Minibinder design against UPF0102 protein A3K52_02225

The target is UPF0102 protein A3K52_02225 from Candidatus Roizmanbacteria: MMPSSTQVGKLGEKIATDFLTTKGFMIKERNFRTKSGEIDIIAQKDRTIFFIEVKTRVGIKKGKPYESVTPRKLSHLKHTSELYVLQNNLKTYKLSLNVISIILSKDQKVQKLDYFDDVML

Starting binder: DNPAVEAFRRKAREWGELRLLEVIERVKADPDYAEPVALAQDADEVIFLVYVYLVNTVKRLERDPGSGVSPEEIEELKRLTRALVEMSG

Structure prediction before any mutation:
């Protein structure tokens, strides 16, 4: 039995936070929301703030809708990240926009994890 | 070829972005992107991968003064990243 899209998304975010923590990131916030957008994970390492979007799916499925991370969505992520910077007085930090893409097997094991770092010019 | 890649090619043609037909072949050949491209499920996933590939390419070229790549070509790559934003859903 396949998990719901909500269950898959929550598991993917947990996997992503565990991955980041293992790599020495400090998790600052999860699911930061504004009227204009949402950021899945906000993390810090040294003097850089990392804004991370997580994309998770189960295997290869034709025709099943997945929440995609597109360049248009990355533009919205950038705008939302600027709001976070203003609200938290982080203008002196380096900012990085990132995507973690996760493919799970049907038994919910990580089949592949790709980290696309610093994905905006 | 992956149907998602064919959908990407169709979209690039519809948008008149024929340089992207050459770029997708480079992305497919790149060892960091070959598997993600093969697993992509729709054109928007391919658009994302091509976009990230181009962003990383631009950053690498701007950091390497010995690349031999002209400033005009770097600006064309940047233009293609903006076109991919417009093409994306």
């Amino acid at each position: 039995m396949m998990p719901s899209s909500t269950q898959v998304g929550k598991l993917g975010e947990k996997i992503a936070t565990d991955f980041l923590t293992t790599k020495g990131f400090m998790i600052k916030e999860r699911n930061f929301r504004t009227k204009s957008g949402e950021i899945d994970i906000i993390a810090q390492k040294d003097r850089t703030i990392f804004f991370i979007e997580v994309k998770t799916r189960v295997g290869i499925k034709k025709g099943k809708p997945y929440e995609s991370v597109t360049p248009r969505k990355l533009s919205h992520l950038k705008h939302t990240s600027e709001l976070y910077v203003l609200q938290n007085n982080l203008k002196t930090y380096k900012l990085s926009l990132n995507v973690i893409s996760i493919i799970l097997s049907k038994d919910q094991k990580v089949q592949k994890l790709d980290y696309f770092d610093d994905v905006m010019l | 070829d992956n149907p998602a890649v064919e959908a990407f090619r169709r979209k690039a043609r519809e948008w008149g972005e024929l340089r992207l037909l050459e770029v997708i072949e480079r992305v497919k050949a790149d060892p960091d992107y070959a598997e993600p491209v093969a697993l992509a499920q729709d054109a928007d996933e391919v658009i994302f991968l091509v976009y990230v590939y181009l962003v990383n390419t631009v950053k690498r070229l701007e950091r390497d003064p010995g690349s031999g790549v002209s400033p005009e070509e770097i600006e064309e790559l940047k233009r293609l990243t903006r076109a991919l934003v417009e093409m994306s859903g």

All structures and outcomes here are computed predictions, and none has been checked by experiment.

1. Changing the binder from E to D at position 45, Y to S at position 51 and S to H at position 88 is predicted to weaken binding. In helix 4, D45 keeps the salt bridges to target K55 and R57, but little S51 gives up the tyrosine's packing against target P71, L74 and M120. In the terminal loop, H88 still reaches target R72 but leaves T70 and P71. Lost packing is a plausible cost, and the starting design remains the current lead.

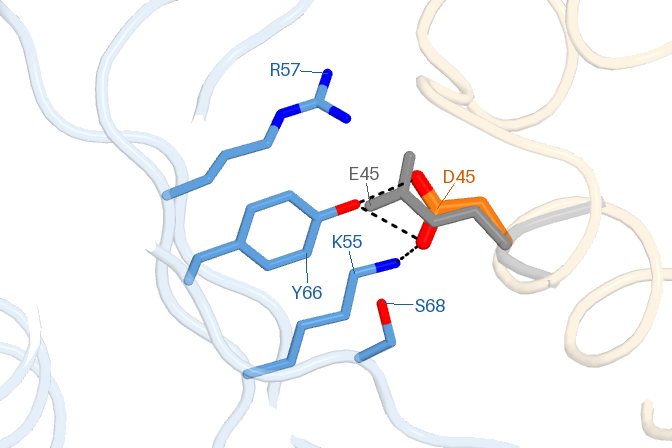
E to D at position 45, with the old side chain gray, the new one orange, and target K55, R57, Y66 and S68 blue. These views use one predicted model apiece and draw its polar contacts as dashes; the discussion ignores those that don't recur across predictions.

2. With P to K at position 36, E to D at position 45 and V to Y at position 85, predicted affinity is higher. In helix 3, proline only grazed target D114, whereas K36 forms a salt bridge with it and lies against F116, despite the nearby positive K112. Binder D45 adds hydrogen bonds to target Y66 and S68, and Y85 in helix 5 extends its packing to target S75. Any of these could help, and all three edits carry forward.

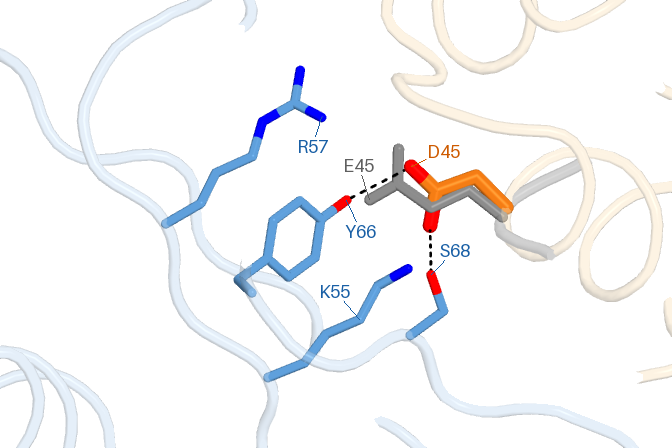
E to D at position 45, beside target K55, R57, Y66 and S68.

3. The combination of K to R at position 36, D to N at position 44 and L to T at position 84 ranks far worse than the current lead. Binder R36 retains the salt bridge to target D114, N44 loosens against target T70, and T84 loses a marginal contact with target P71. The backbone hydrogen bond from binder Y85 to target R72 also goes. These modest shifts do not readily explain so large a drop.

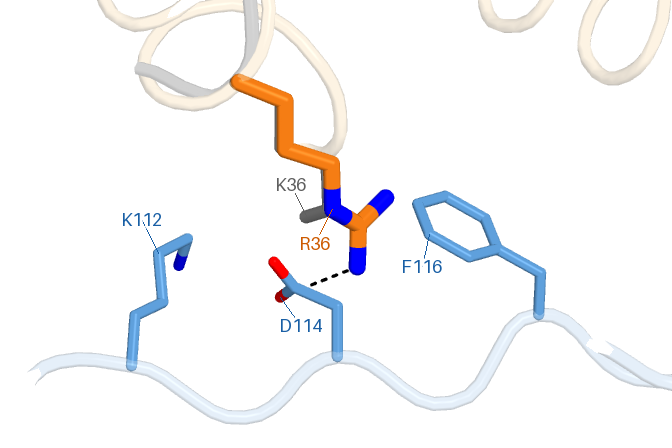
K to R at position 36, with target K112, D114 and F116.

4. Editing K to Q at position 36, D to Q at position 42 and I to V at position 47 is predicted to be about neutral. Binder Q36 rests on target D114 and F116 without a salt bridge, loop residue Q42 picks up target Y66, and V47 still meets target P71. The salt bridge may be dispensable, or Q42 may compensate. The edits are not kept.

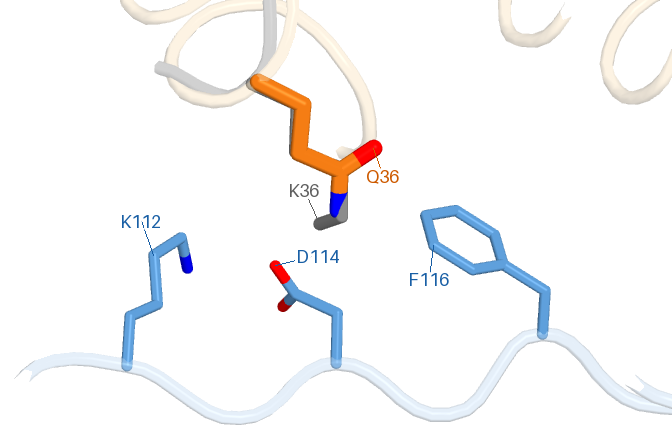
K to Q at position 36, facing target K112, D114 and F116.

5. This round makes D to Q at position 45, Y to I at position 51 and S to D at position 88, and predicted affinity is much lower. Neutral Q45 cannot form the salt bridges to target K55 and R57, and I51 keeps target L74 but loses P71. Binder L39 also loses its backbone hydrogen bond to target R57. A new salt bridge from D88 to target R72 apparently cannot offset this.

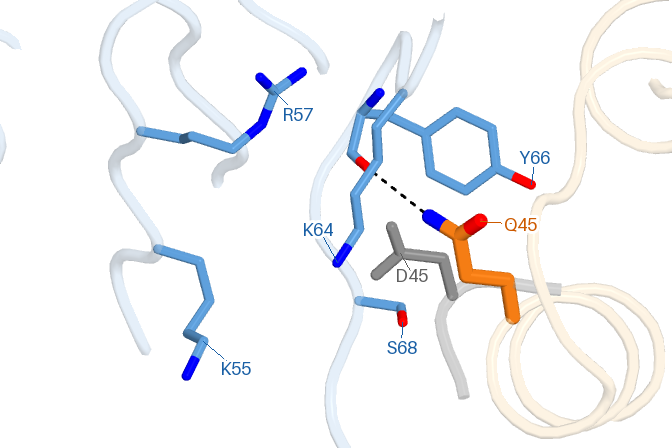
D to Q at position 45, among target K55, R57, K64, Y66 and S68.

6. Together, K to Y at position 36, Y to W at position 51 and Y to D at position 85 are predicted to be strongly deleterious. The binder cannot be placed reliably, so its new contacts are unknown. Both original tyrosines lay against target P71, where a bulkier ring or a short acid might fit poorly.

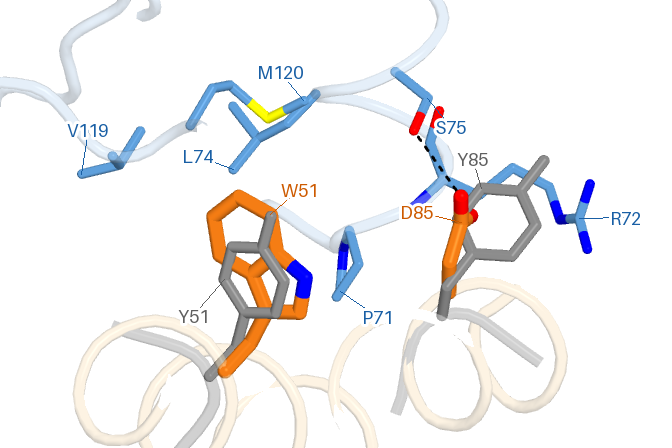
Y to W at position 51 and Y to D at position 85, near target P71, R72, L74 and S75.

7. A variant with F to Y at position 48, L to Q at position 49 and Y to Q at position 51 ranks far worse, and its binding geometry is uncertain. In the current lead, these helix 4 residues cover target V69, P71, L74, V99 and F116. All three edits add polarity, which probably suits that hydrophobic surface badly, since burying polar groups without partners is costly.

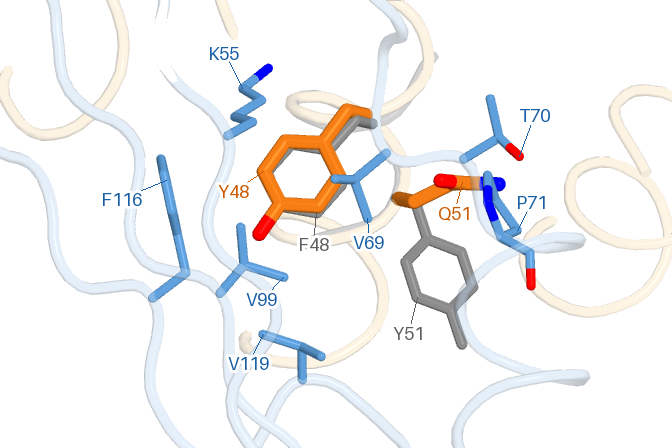
F to Y at position 48 and Y to Q at position 51, overlaid on the earlier pose beside target V69, P71, V99 and F116.

8. Next come K to R at position 36, K to Y at position 59 and S to W at position 88, which are predicted to weaken binding greatly. No dependable arrangement of the complex emerges. Tyrosine cannot reproduce the salt bridge from binder K59 in helix 4 to target D118, and tryptophan may crowd target T70, but both explanations are inferences.

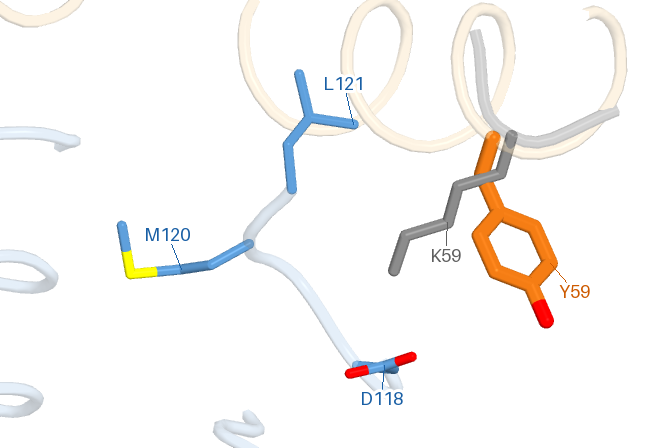
K to Y at position 59, superimposed on the earlier pose with target D118, M120 and L121.

9. The set D to S at position 1, L to Y at position 18 and Y to R at position 85 is predicted to be beneficial. Positions 1 and 18, at the N terminus and in helix 2, make no lasting target contact before or after. R85 gives up target S75 but stays against P71 and R72, presumably through its aliphatic stem. Binder Y51 gains a hydrogen bond to the target V119 backbone, and the backbones of binder E86 and S88 now bond to target R72. The binder may simply sit better, though no single edit can be credited. All three enter the current lead.

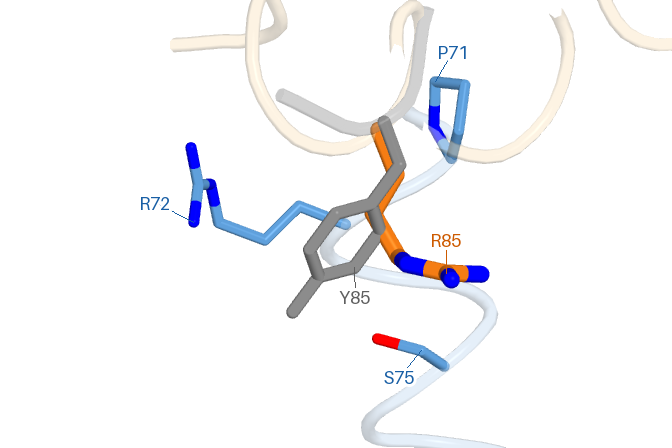
Y to R at position 85, alongside target P71, R72 and S75.

10. Predicted affinity is lower after D to Q at position 44, D to K at position 45 and V to I at position 58. Binder Q44 only brushes target T70, while I58 meets target L121 as valine did. K45 finds a hydrogen bond to target S101 but loses the salt bridge to K55. Putting a positive charge by this basic patch is the likeliest problem.

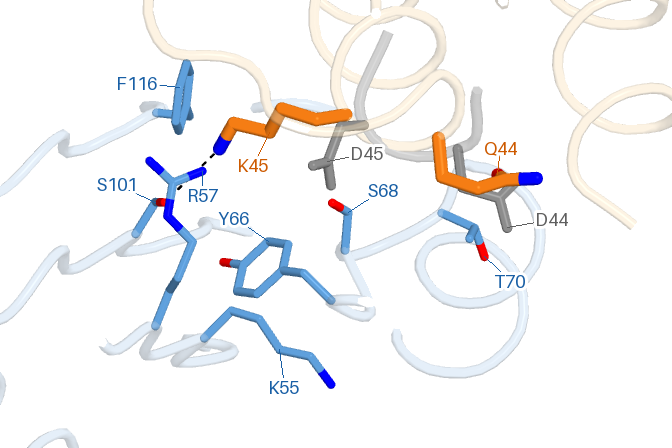
D to K at position 45 and D to Q at position 44, with target K55, R57, S68, T70 and S101.

11. Making D to Q at position 45, L to W at position 84 and R to M at position 85 is predicted to be deleterious. Q45 trades the salt bridge with target K55 for a hydrogen bond to R57. W84 gains packing against target P71, but binder I47 loses it, and M85 lets go of target R72. The missing charge pair and the looser hold on R72 may both matter.

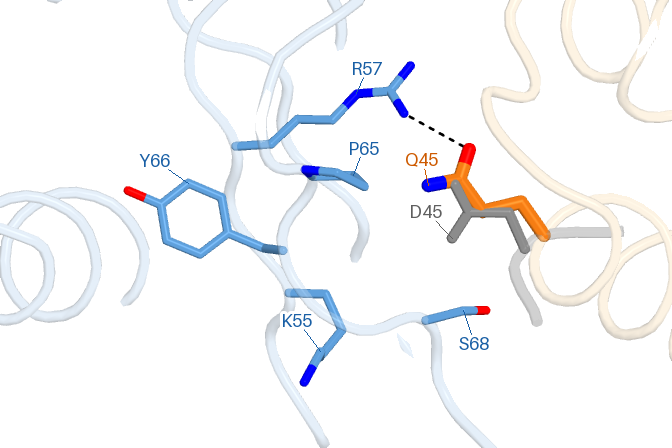
D to Q at position 45, next to target K55, R57, P65, Y66 and S68.

12. With E to M at position 35, L to Y at position 39 and K to E at position 59, the design ranks far worse. In helix 3, M35 loses the salt bridge to target K112, and Y39 no longer lies against that lysine. E59 forfeits the hydrogen bonds to the target D118 and M120 backbones and brings a negative charge close to D118, probably turning attraction into repulsion.

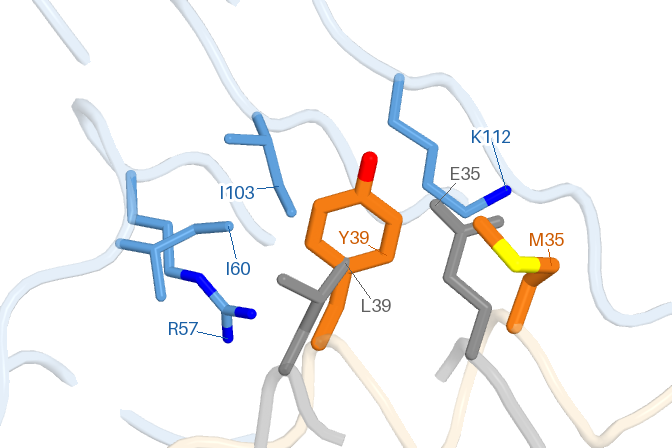
L to Y at position 39 and E to M at position 35, with target R57, I60, I103 and K112.

13. The edits Q to K at position 41, I to Q at position 47 and S to D at position 88 are predicted to weaken binding. Loop residue K41 keeps target R57 and Y66 but loses K62 and the hydrogen bond to the K61 backbone, perhaps because lysine is unwelcome among so many basic residues. Binder Q47 still touches target P71, while D88 abandons the serine's contacts with target T70 and R72.

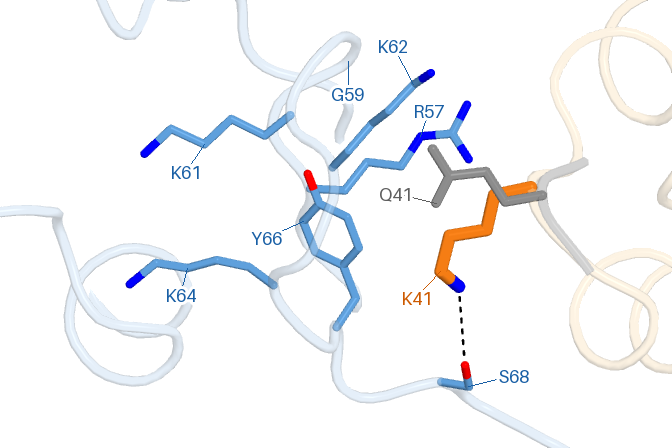
Q to K at position 41, amid target R57, K61, K62 and Y66.

14. This round combines L to R at position 39, Q to D at position 41 and S to A at position 88, giving much lower predicted affinity. New salt bridges join R39 to target D114 and D41 to target R57. However, R39 also sits near the target's positive R57 and K112, D41 loses the bond to the target K61 backbone, and A88 loses the hydrogen bonds to target R72. These costs seem to outweigh the added charge pairs.

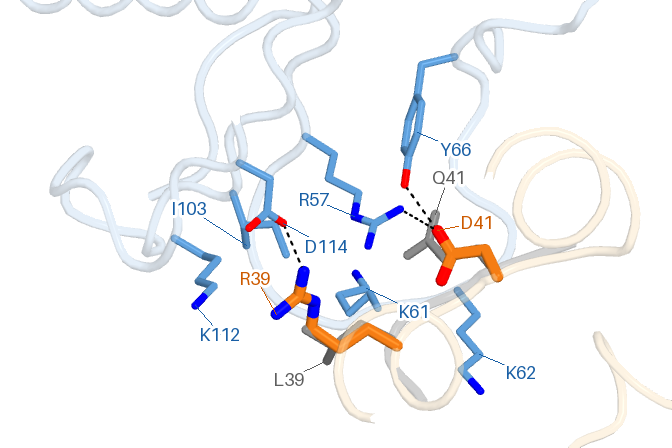
Q to D at position 41 and L to R at position 39, beside target R57, K61, K112 and D114.

15. Introducing F to M at position 48, Y to F at position 51 and K to I at position 59 is predicted to be highly deleterious. The complex is too uncertain to read contacts from. Chemically, the edits remove the ring that covered target V69, L74, V99 and F116, the hydroxyl available to the V119 backbone, and the charge paired with D118. Hydrophobicity alone appears insufficient along helix 4.

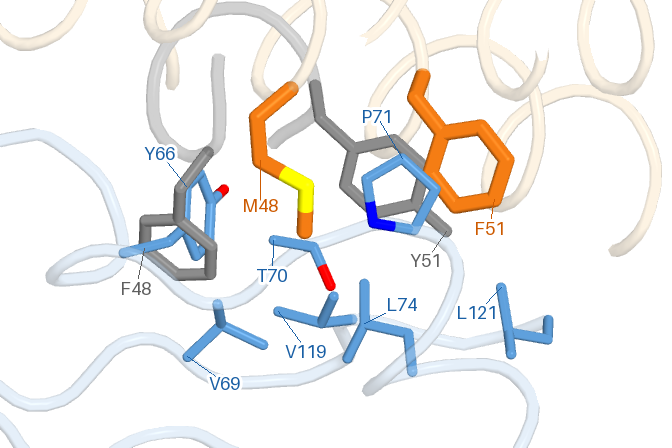
F to M at position 48 and Y to F at position 51, placed on the earlier pose near target V69, P71, L74 and V119.

16. A design carrying L to D at position 39, Y to L at position 51 and R to D at position 85 ranks far worse. D39 loses the backbone hydrogen bond to target R57 and the packing against I60 and K112. L51 keeps target P71 but misses L74 and V119, and D85 bonds to the target R72 backbone without packing against that residue. Shorter side chains plausibly thin the interface in several places at once.

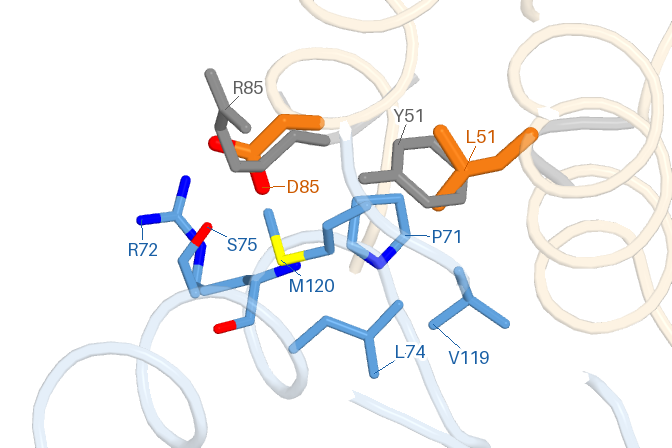
R to D at position 85 and Y to L at position 51, with target P71, R72, L74 and V119.

The best design overall comes from round 9 and ranks far better than the start, with a confidently predicted interface. It carries S1, Y18, K36, D45 and R85: SNPAVEAFRRKAREWGEYRLLEVIERVKADPDYAEKVALAQDADDVIFLVYVYLVNTVKRLERDPGSGVSPEEIEELKRLTRALREMSG

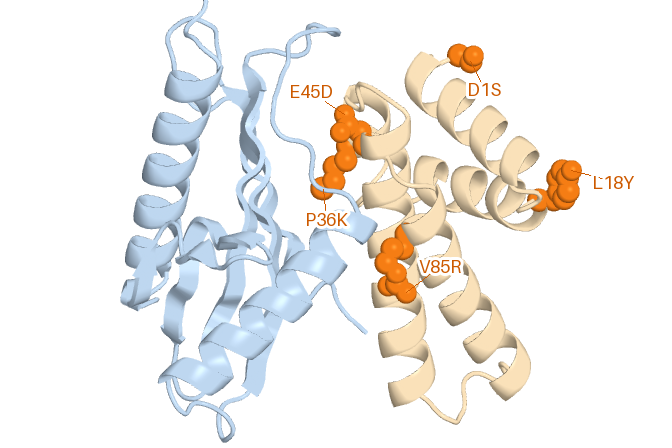
The whole final complex, with the target pale blue, the binder pale orange and side chains that differ from the start as orange spheres.

Because edits always come in groups, preferences at single positions are inferred. The predictions favor a hydrophobic face on binder helix 4, with F48 against target V69, L74, V99 and F116, and Y51 covering target P71 and L74 while bonding to the V119 backbone. Aliphatic residues at binder positions 47, 49, 52, 55 and 58 complete that face. Around it, they favor matched charges: an acid at 45 for target K55, glutamate at 35 for target K112 and lysine at 59 for target D118.

At the edges, the predictions favor binder L39 and Q41 by target R57, lysine or perhaps glutamine at 36 against target D114 and F116, arginine or tyrosine at 85 against target P71 and R72, and serine at 88 to hydrogen bond with R72. They argue against making the helix 4 face more polar, removing or reversing the charges at 45 and 59, and putting aspartate at 85. Every variant that replaces binder L39, F48, Y51 or S88 ranks worse, even when it gains a salt bridge.